The target was the ribosomal protein S18 acetylase RimI from Devosia.

Target sequence: MVWFQLLIDEPMTSSRIRAAAASDLDALIDLEFAAFTADRISRRSWHSLIESLSATIIVAEIGGQVAGSAVLLFNQKTSVARVYSLAVSAPARGQGLGARLLESAIEKAERRGLRFVRLETRVDNMTAQRLFETCGFVPFERTATYYEDGTDALRYQRVLPGIGAAGSLQ

Starting minibinder sequence: MKFSREELREIALKELEKLGIDIDPDFFDILFDFYYYEGAIEVEEDYITFYMEVVPGINKFKVKIR

Folding the sequences together gives this model.
Amino acid sequence: MVWFQLLIDEPMTSSRIRAAAASDLDALIDLEFAAFTADRISRRSWHSLIESLSATIIVAEIGGQVAGSAVLLFNQKTSVARVYSLAVSAPARGQGLGARLLESAIEKAERRGLRFVRLETRVDNMTAQRLFETCGFVPFERTATYYEDGTDALRYQRVLPGIGAAGSLQ
Amino acid sequence: MKFSREELREIALKELEKLGIDIDPDFFDILFDFYYYEGAIEVEEDYITFYMEVVPGINKFKVKIR
């Protein structure tokens, strides 16, 4: 009886990070439509990303509803993972979902034995830059006139430990 | 021999068409930009090798340039 208090004293909202499923497609499209004004991922491209062996889509849920997403691309040849897209719904901002999505992306890259996680943002996007730096990413390159409006991109990376190296110290 | 990003993009798309691979152009561009910027396209004297998955089970393809 008293041991049931956790449901009473805790916040009614909880968040969960999981891999996307095909049933998430509509929610992903709606989330990206609300989050971006240009360069949106098409429905056909979302379907292709879900099926790709070189991509993973990570979903953040609040109360069983999709509230955030990350699209992660893998390149085993160059040992790089790229966070291609990161979106958090406006009502869910300020709750740390962006950081949780990035930490999940880092874990997935580590499990694949990759050495780098990379991403970029506009040089005038201070919110994204602060988020990346809080998650241990460091800037490593500035690409001139990367975006259509002539804005530069600031590229960030996080260097990952090698999985095989940890097991062989001799 | 050097190729621009756009030249490499067109070479890859033409080869996929020859192979009968129907790929969504927007999905292709998502992967191509990533692979180009990360150095997964190797230009050699007689061939260009694209280390990219465009369909399940194909993770690279080569284009003869001579």

Every structure and outcome described here was computed, and none rests on a binding measurement.

## Variant 1: Asp24→Lys/Glu53→Arg

Binder Asp24 lay against target Arg44 and hydrogen-bonded to Ser45, while binder Glu53 touched the target's Leu53 and hydrogen-bonded to its Ser54. The variant ranked far worse than the starting design, with no reliable binding pose. Both replacements reversed a charge, and Lys24 may have been repelled by Arg44.

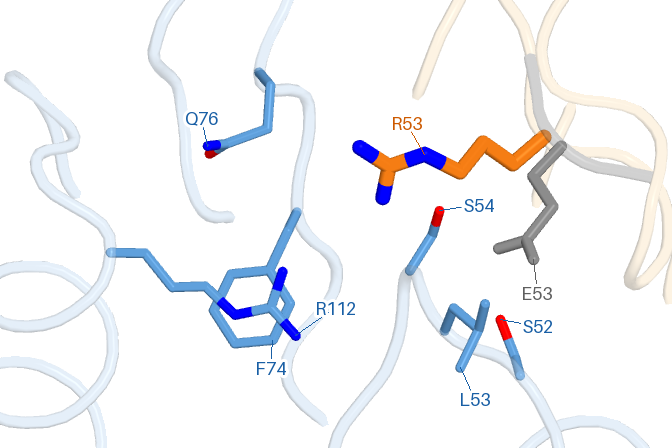
Glu53→Arg overlaid on the earlier pose near target Leu53, Ser54 and Gln76, with the old side chain gray, the new one orange and target residues blue. Here and below, any dashes link polar atoms that lie close in one sampled model; the text follows the consensus of the predictions, so the two can differ.

## Variant 2: Val54→Gly/Ile58→Ala

Neither binder loop residue had held a steady target contact. This pair ranked better and became the parent sequence. Gly54 grazed target Ser52 and Ser54, and binder Glu53 shifted from target Leu53 toward Asn75. Binder Asp33 gained a salt bridge to target Arg82 and a hydrogen bond to Tyr146. Smaller loop residues may have let the binder settle differently.

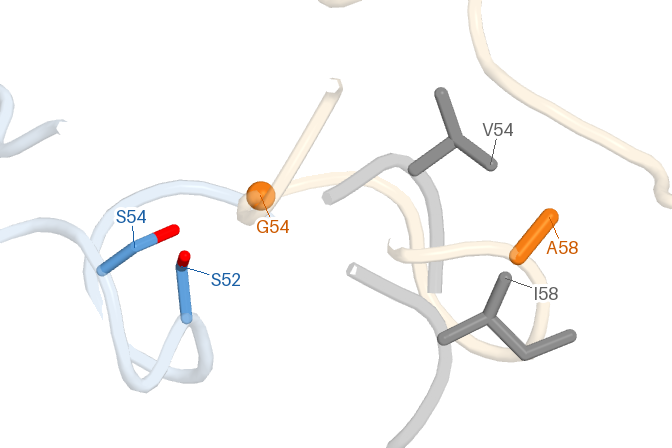
Val54→Gly/Ile58→Ala near target Ser52 and Ser54, with the old binder overlaid on the new pose.

## Variant 3: Ser4→Thr/Asn59→Pro

Ser4 and Asn59 sat in binder loops without lasting target contacts. The ranking hardly moved, and the parent sequence stayed. The new residues made no steady contacts either.

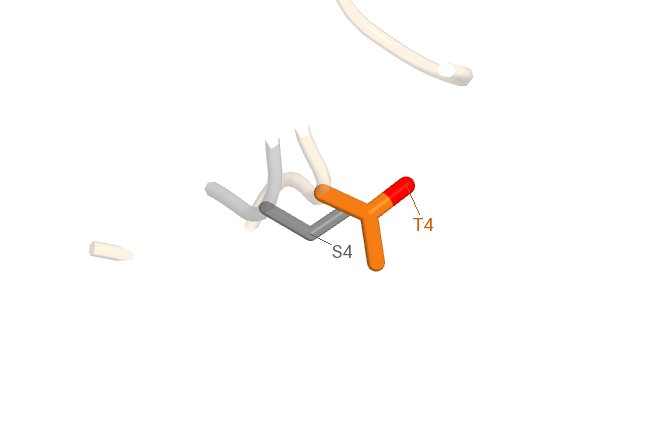
Ser4→Thr, with no target residue close enough to draw.

## Variant 4: Phe27→Lys/Glu53→Leu

Phe27, in the binder's second helix, rested on target Ser45, Ser48 and Leu49. Binder Glu53 hydrogen-bonded to the target backbone at Gln76 and Lys77. Replacing both left the design ranking far worse, without a dependable pose. Lysine probably suited the Leu49 surface poorly, and leucine's side chain could not hydrogen-bond.

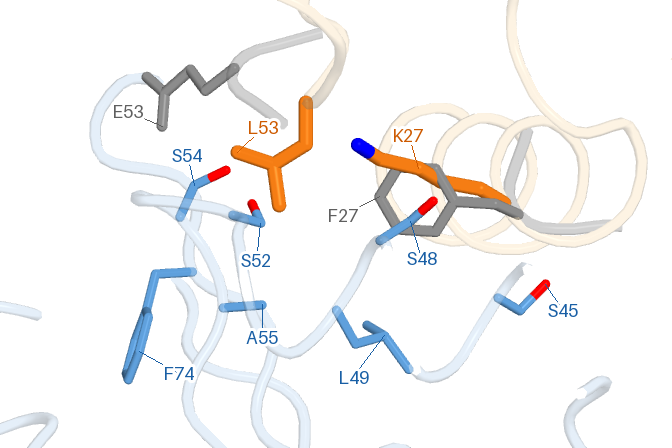
Phe27→Lys/Glu53→Leu overlaid on the earlier pose, near target Ser45, Ser48, Leu49 and Ser54.

## Variant 5: Asp33→Ser/Glu38→Tyr

Binder Asp33 paired with target Arg82 and touched Tyr146; binder Glu38 bridged to target Arg118 and Arg155. The result ranked worse than the parent sequence. Ser33 kept only a hydrogen bond to Arg82, while Tyr38 lay against target Val80, Arg82 and Arg118 and hydrogen-bonded to Glu120. These neutral contacts apparently could not replace the salt bridges to an arginine-rich patch.

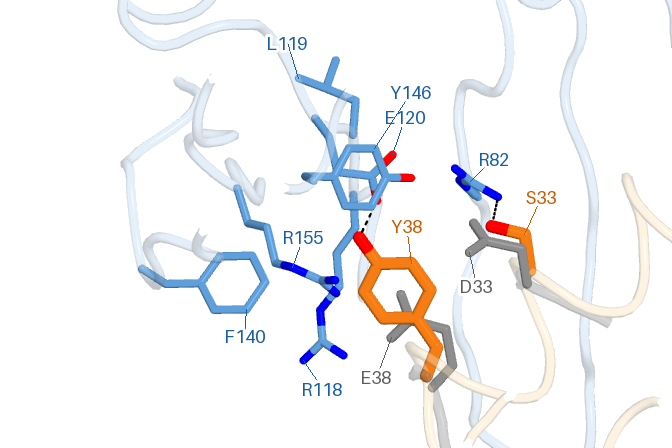
Asp33→Ser/Glu38→Tyr among target Arg82, Arg118, Glu120, Tyr146 and Arg155.

## Variant 6: Glu38→Asp

Besides its salt bridges, binder Glu38 touched target Val80. Shortening it gave a design that ranked better, and this became the parent sequence. Asp38 kept the same partners, and the backbone of binder Tyr37 gained a hydrogen bond to target Arg155. The shorter acid may have drawn the helix closer while preserving its charge.

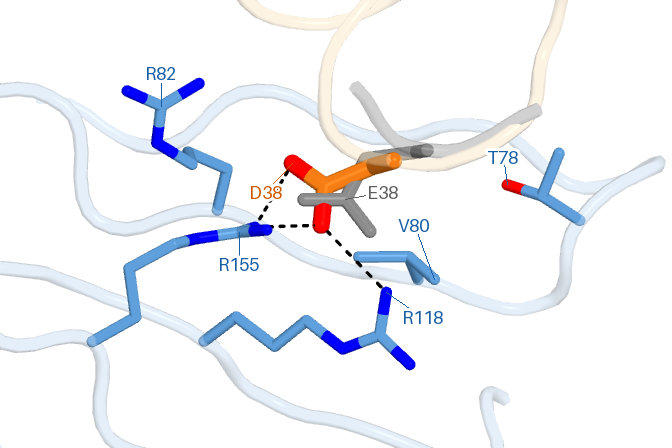
Glu38→Asp beside target Val80, Arg118 and Arg155.

## Variant 7: Asp24→Asn

Binder Asp24 now formed a salt bridge with target Arg44 as well as its hydrogen bond to Ser45. The amide version ranked about level and was not kept. Asn24 lost the salt bridge but retained contact with both residues, suggesting that the negative charge was dispensable.

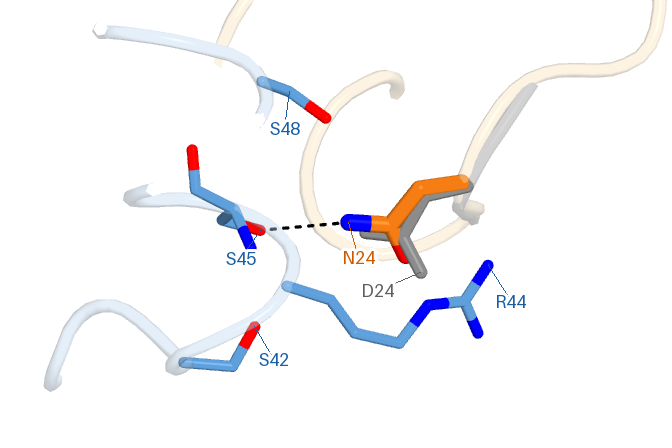
Asp24→Asn beside target Arg44 and Ser45.

## Variant 8: Tyr35→Arg/Glu53→Val

Binder Tyr35 only brushed target Asn75, whereas binder Glu53 engaged the stretch from Asn75 to Lys77. This variant ranked far worse, and no convincing pose emerged. Valine removed side-chain hydrogen bonding, and arginine added positive charge near an already basic surface; either could have been responsible.

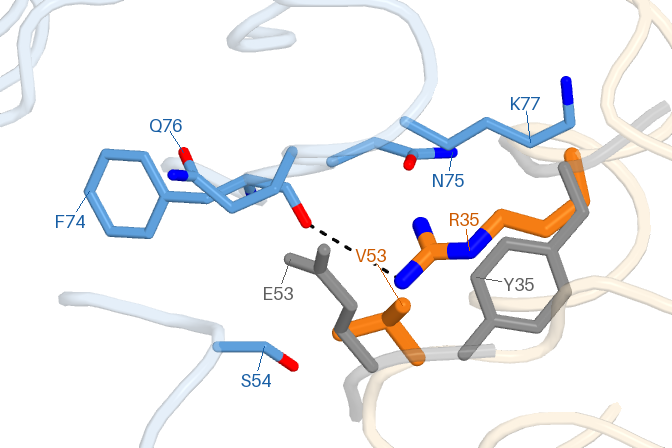
Tyr35→Arg/Glu53→Val near target Asn75, Gln76 and Lys77.

## Variant 9: Phe34→Trp/Ala40→Tyr

Binder Phe34 nestled among target Leu73, Phe74, Asn75, Val80 and Arg82, and binder Ala40 lightly touched target Asn75 and Thr78. With both enlarged, the design ranked far worse. Its placement became uncertain, plausibly through crowding.

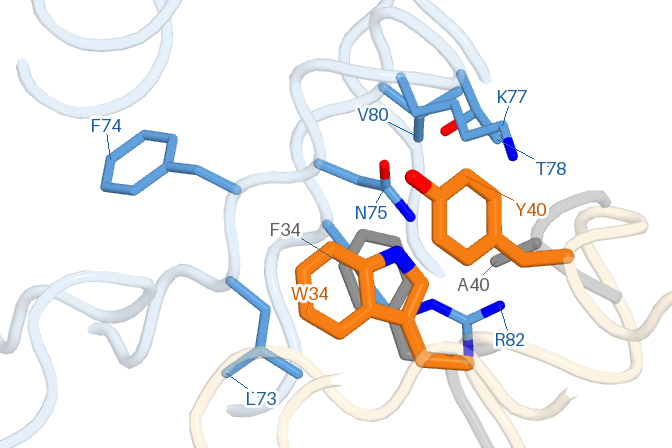
Phe34→Trp/Ala40→Tyr near target Leu73, Asn75, Thr78, Val80 and Arg82.

## Variant 10: Phe34→Trp/Tyr51→Glu

Here the Phe34 replacement accompanied one at binder Tyr51, a strand residue that lay against target Lys77 and hydrogen-bonded through its backbone to Asn75. The design ranked far worse and had no trustworthy pose. Tryptophan was common to this variant and the previous one, hinting at a tight site, though it was never tested alone.

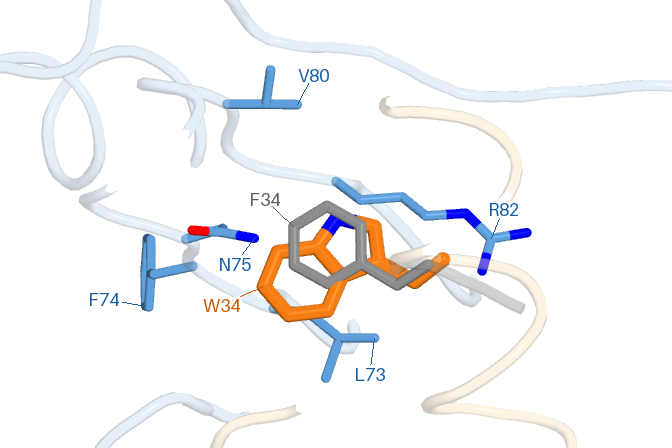
Phe34→Trp among target Leu73, Phe74, Asn75, Val80 and Arg82.

## Variant 11: Asp24→Tyr/Asp26→Leu

Binder Asp24 engaged target Arg44 and Ser45, which binder Asp26 only skimmed along with Ser42 in the case of the latter. Removing both acids left the ranking essentially unchanged, so the parent sequence stood. Tyr24 rested on Arg44 and Ser45, and Leu26 remained marginal. This edge seemed to tolerate quite different side chains.

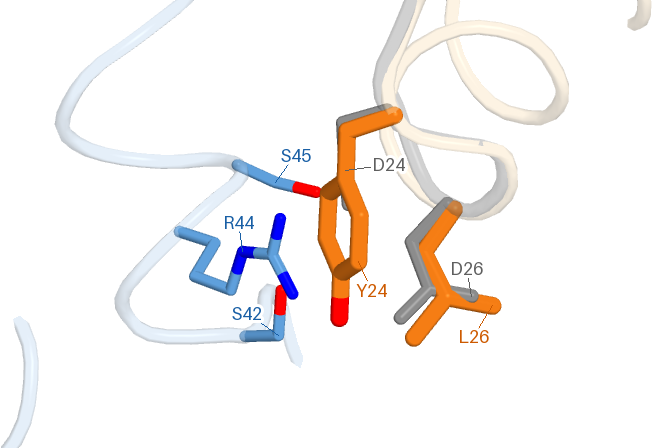
Asp24→Tyr/Asp26→Leu near target Ser42, Arg44 and Ser45.

## Variant 12: Phe27→Met/Phe34→Tyr

Binder Phe27 covered the target helix around Leu49, and Phe34 occupied the site between target Leu73 and Val80. The variant ranked far worse. Met27 lost contact with target Ser48, and Tyr34 hydrogen-bonded to the target backbone at Leu73, Asn75 and Val80. The salt bridges of binder Asp24 and Asp33 disappeared, although binder Asp22 gained one with target Arg44. Accommodating the hydroxyl may have displaced the helix, but methionine could also have weakened the packing.

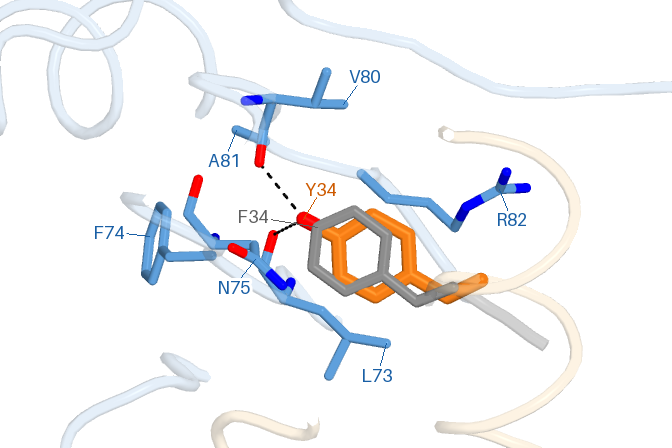
Phe34→Tyr beside target Leu73, Asn75, Val80 and Arg82.

## Variant 13: Tyr35→Leu/Asn59→Pro

Binder Tyr35 made only glancing contact with target Asn75, and Asn59 had no steady partner. The pair ranked better and was carried forward as the parent sequence. Neither new residue held a target contact, so contacts did not explain the gain. Pro59 had changed little in variant 3, which pointed tentatively to Leu35.

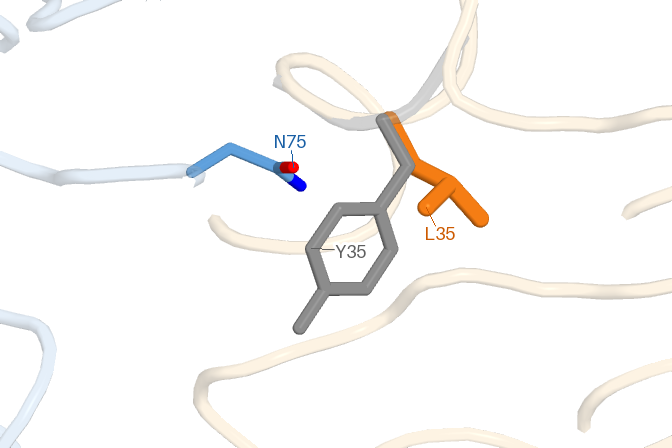
Tyr35→Leu near target Asn75.

## Variant 14: Ala40→Val/Glu53→Gln

Binder Ala40 sat at the fringe near target Asn75 and Thr78, and binder Glu53 bonded to the target backbone at Gln76 and Lys77. No clear change in rank followed, and the variant was set aside. Val40 touched Lys77, and Gln53 hydrogen-bonded to Asn75 and the Gln76 backbone. Binder Asp38 gained a salt bridge to target Arg82, while binder Glu42 lost its bridge to Lys77. Position 53 appeared to need hydrogen bonding more than charge.

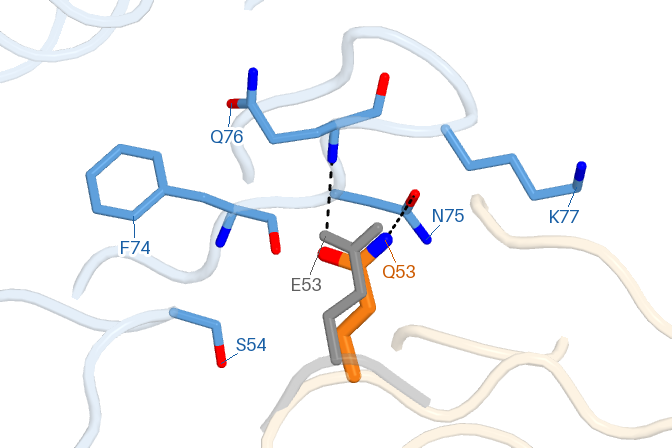
Glu53→Gln beside target Asn75, Gln76 and Lys77.

## Variant 15: Asp24→Gln/Ile30→Met

Binder Asp24 touched target Arg44 and Ser45, and binder Ile30 packed against target Leu73 and Tyr84. The variant ranked alongside the parent sequence without displacing it. Gln24 hydrogen-bonded to Arg44, and binder Asp26 gained hydrogen bonds to target Ser42 and Ser45. Met30 kept the old partners and also reached target Ile41 and Leu49. Another hydrophobic side chain seemed acceptable, though its longer reach brought no evident benefit.

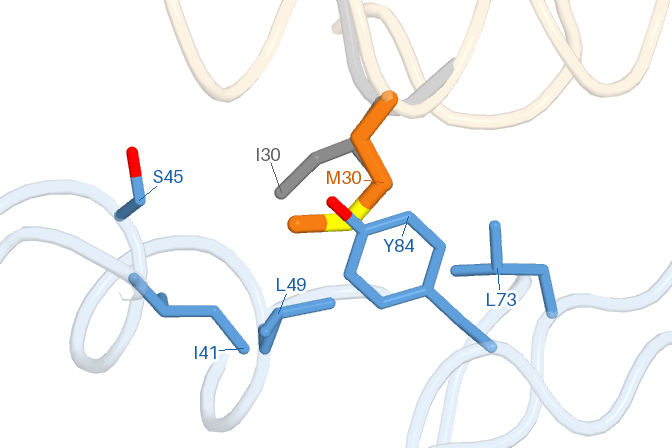
Ile30→Met among target Ile41, Leu49, Leu73 and Tyr84.

## Variant 16: Ile30→Asn/Tyr51→Val

Binder Ile30 covered target Leu73 and Tyr84, while Tyr51 lay along target Lys77. This combination ranked far worse, leaving the pose unresolved. Asparagine probably fitted the hydrophobic patch badly, and valine may have been too short to cover Lys77.

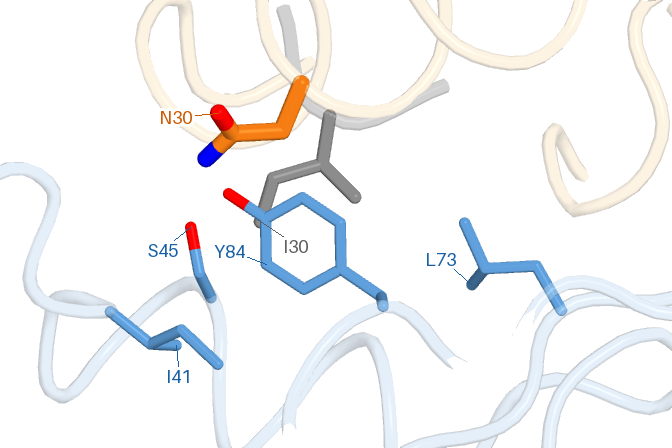
Ile30→Asn overlaid on the earlier pose, near target Ile41, Leu73 and Tyr84.

## Variant 17: Asp24→Asn/Tyr51→Asp

Binder Asp24 contacted target Arg44 and Ser45, and binder Tyr51 contacted target Asn75 and Lys77. The variant ranked worse. Asn24 touched only Arg44, Asp51 scarcely reached its target neighbours, and binder Lys60 came close to the like-charged Lys77. Since Asn24 alone had been neutral in an earlier parent sequence, losing the tyrosine was the likelier cause.

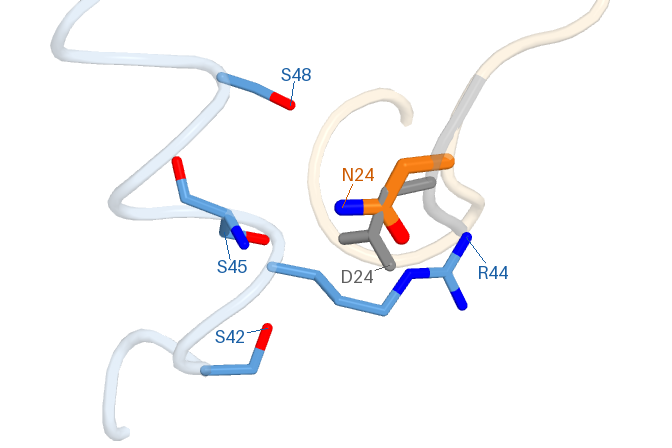
Asp24→Asn near target Ser42, Arg44 and Ser45.

## Overall best design

Variant 13 was the best design, combining Tyr35→Leu/Glu38→Asp/Val54→Gly/Ile58→Ala/Asn59→Pro. It ranked far better than the start, with a confidently predicted interface.

Final sequence: MKFSREELREIALKELEKLGIDIDPDFFDILFDFLYYDGAIEVEEDYITFYMEGVPGAPKFKVKIR

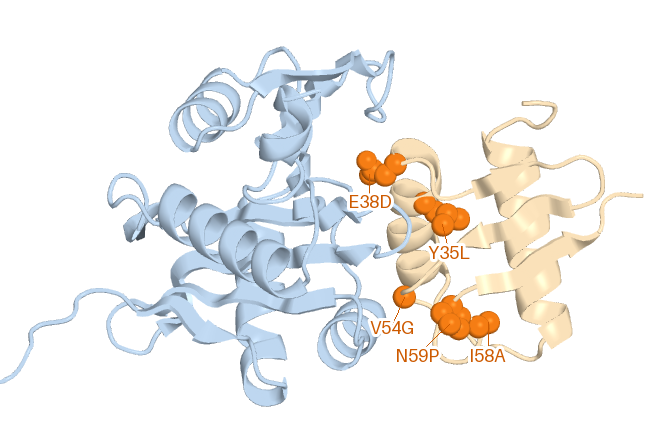
The whole final complex, with the target pale blue, the binder pale orange and side chains that differ from the start shown as orange spheres.

## What the predictions favored

The predictions favored a hydrophobic face on the binder's second helix: Phe27 against target Ser45, Ser48 and Leu49, isoleucine or methionine at position 30 against target Leu73 and Tyr84, and Phe34 between target Leu73, Val80 and Arg82. Beside it they favored acids, with binder Asp33 facing target Arg82, and aspartate rather than glutamate at position 38 facing Arg118 and Arg155.

At the target loop around Lys77, they favored binder Tyr51 and a hydrogen-bonding glutamate or glutamine at position 53, with binder Glu42 supplying a salt bridge in the best design. Small residues at binder positions 54 and 58 helped as a pair, as did Leu35 with Pro59. Binder position 24 accepted several neutral side chains.

The changes to avoid, inferred from paired replacements and so less certain individually, were added positive charge near the interface, larger rings at position 34, loss of the aromatics at 27 or 51, a polar residue at 30, an aliphatic one at 53, and removal of the acids at 33 and 38.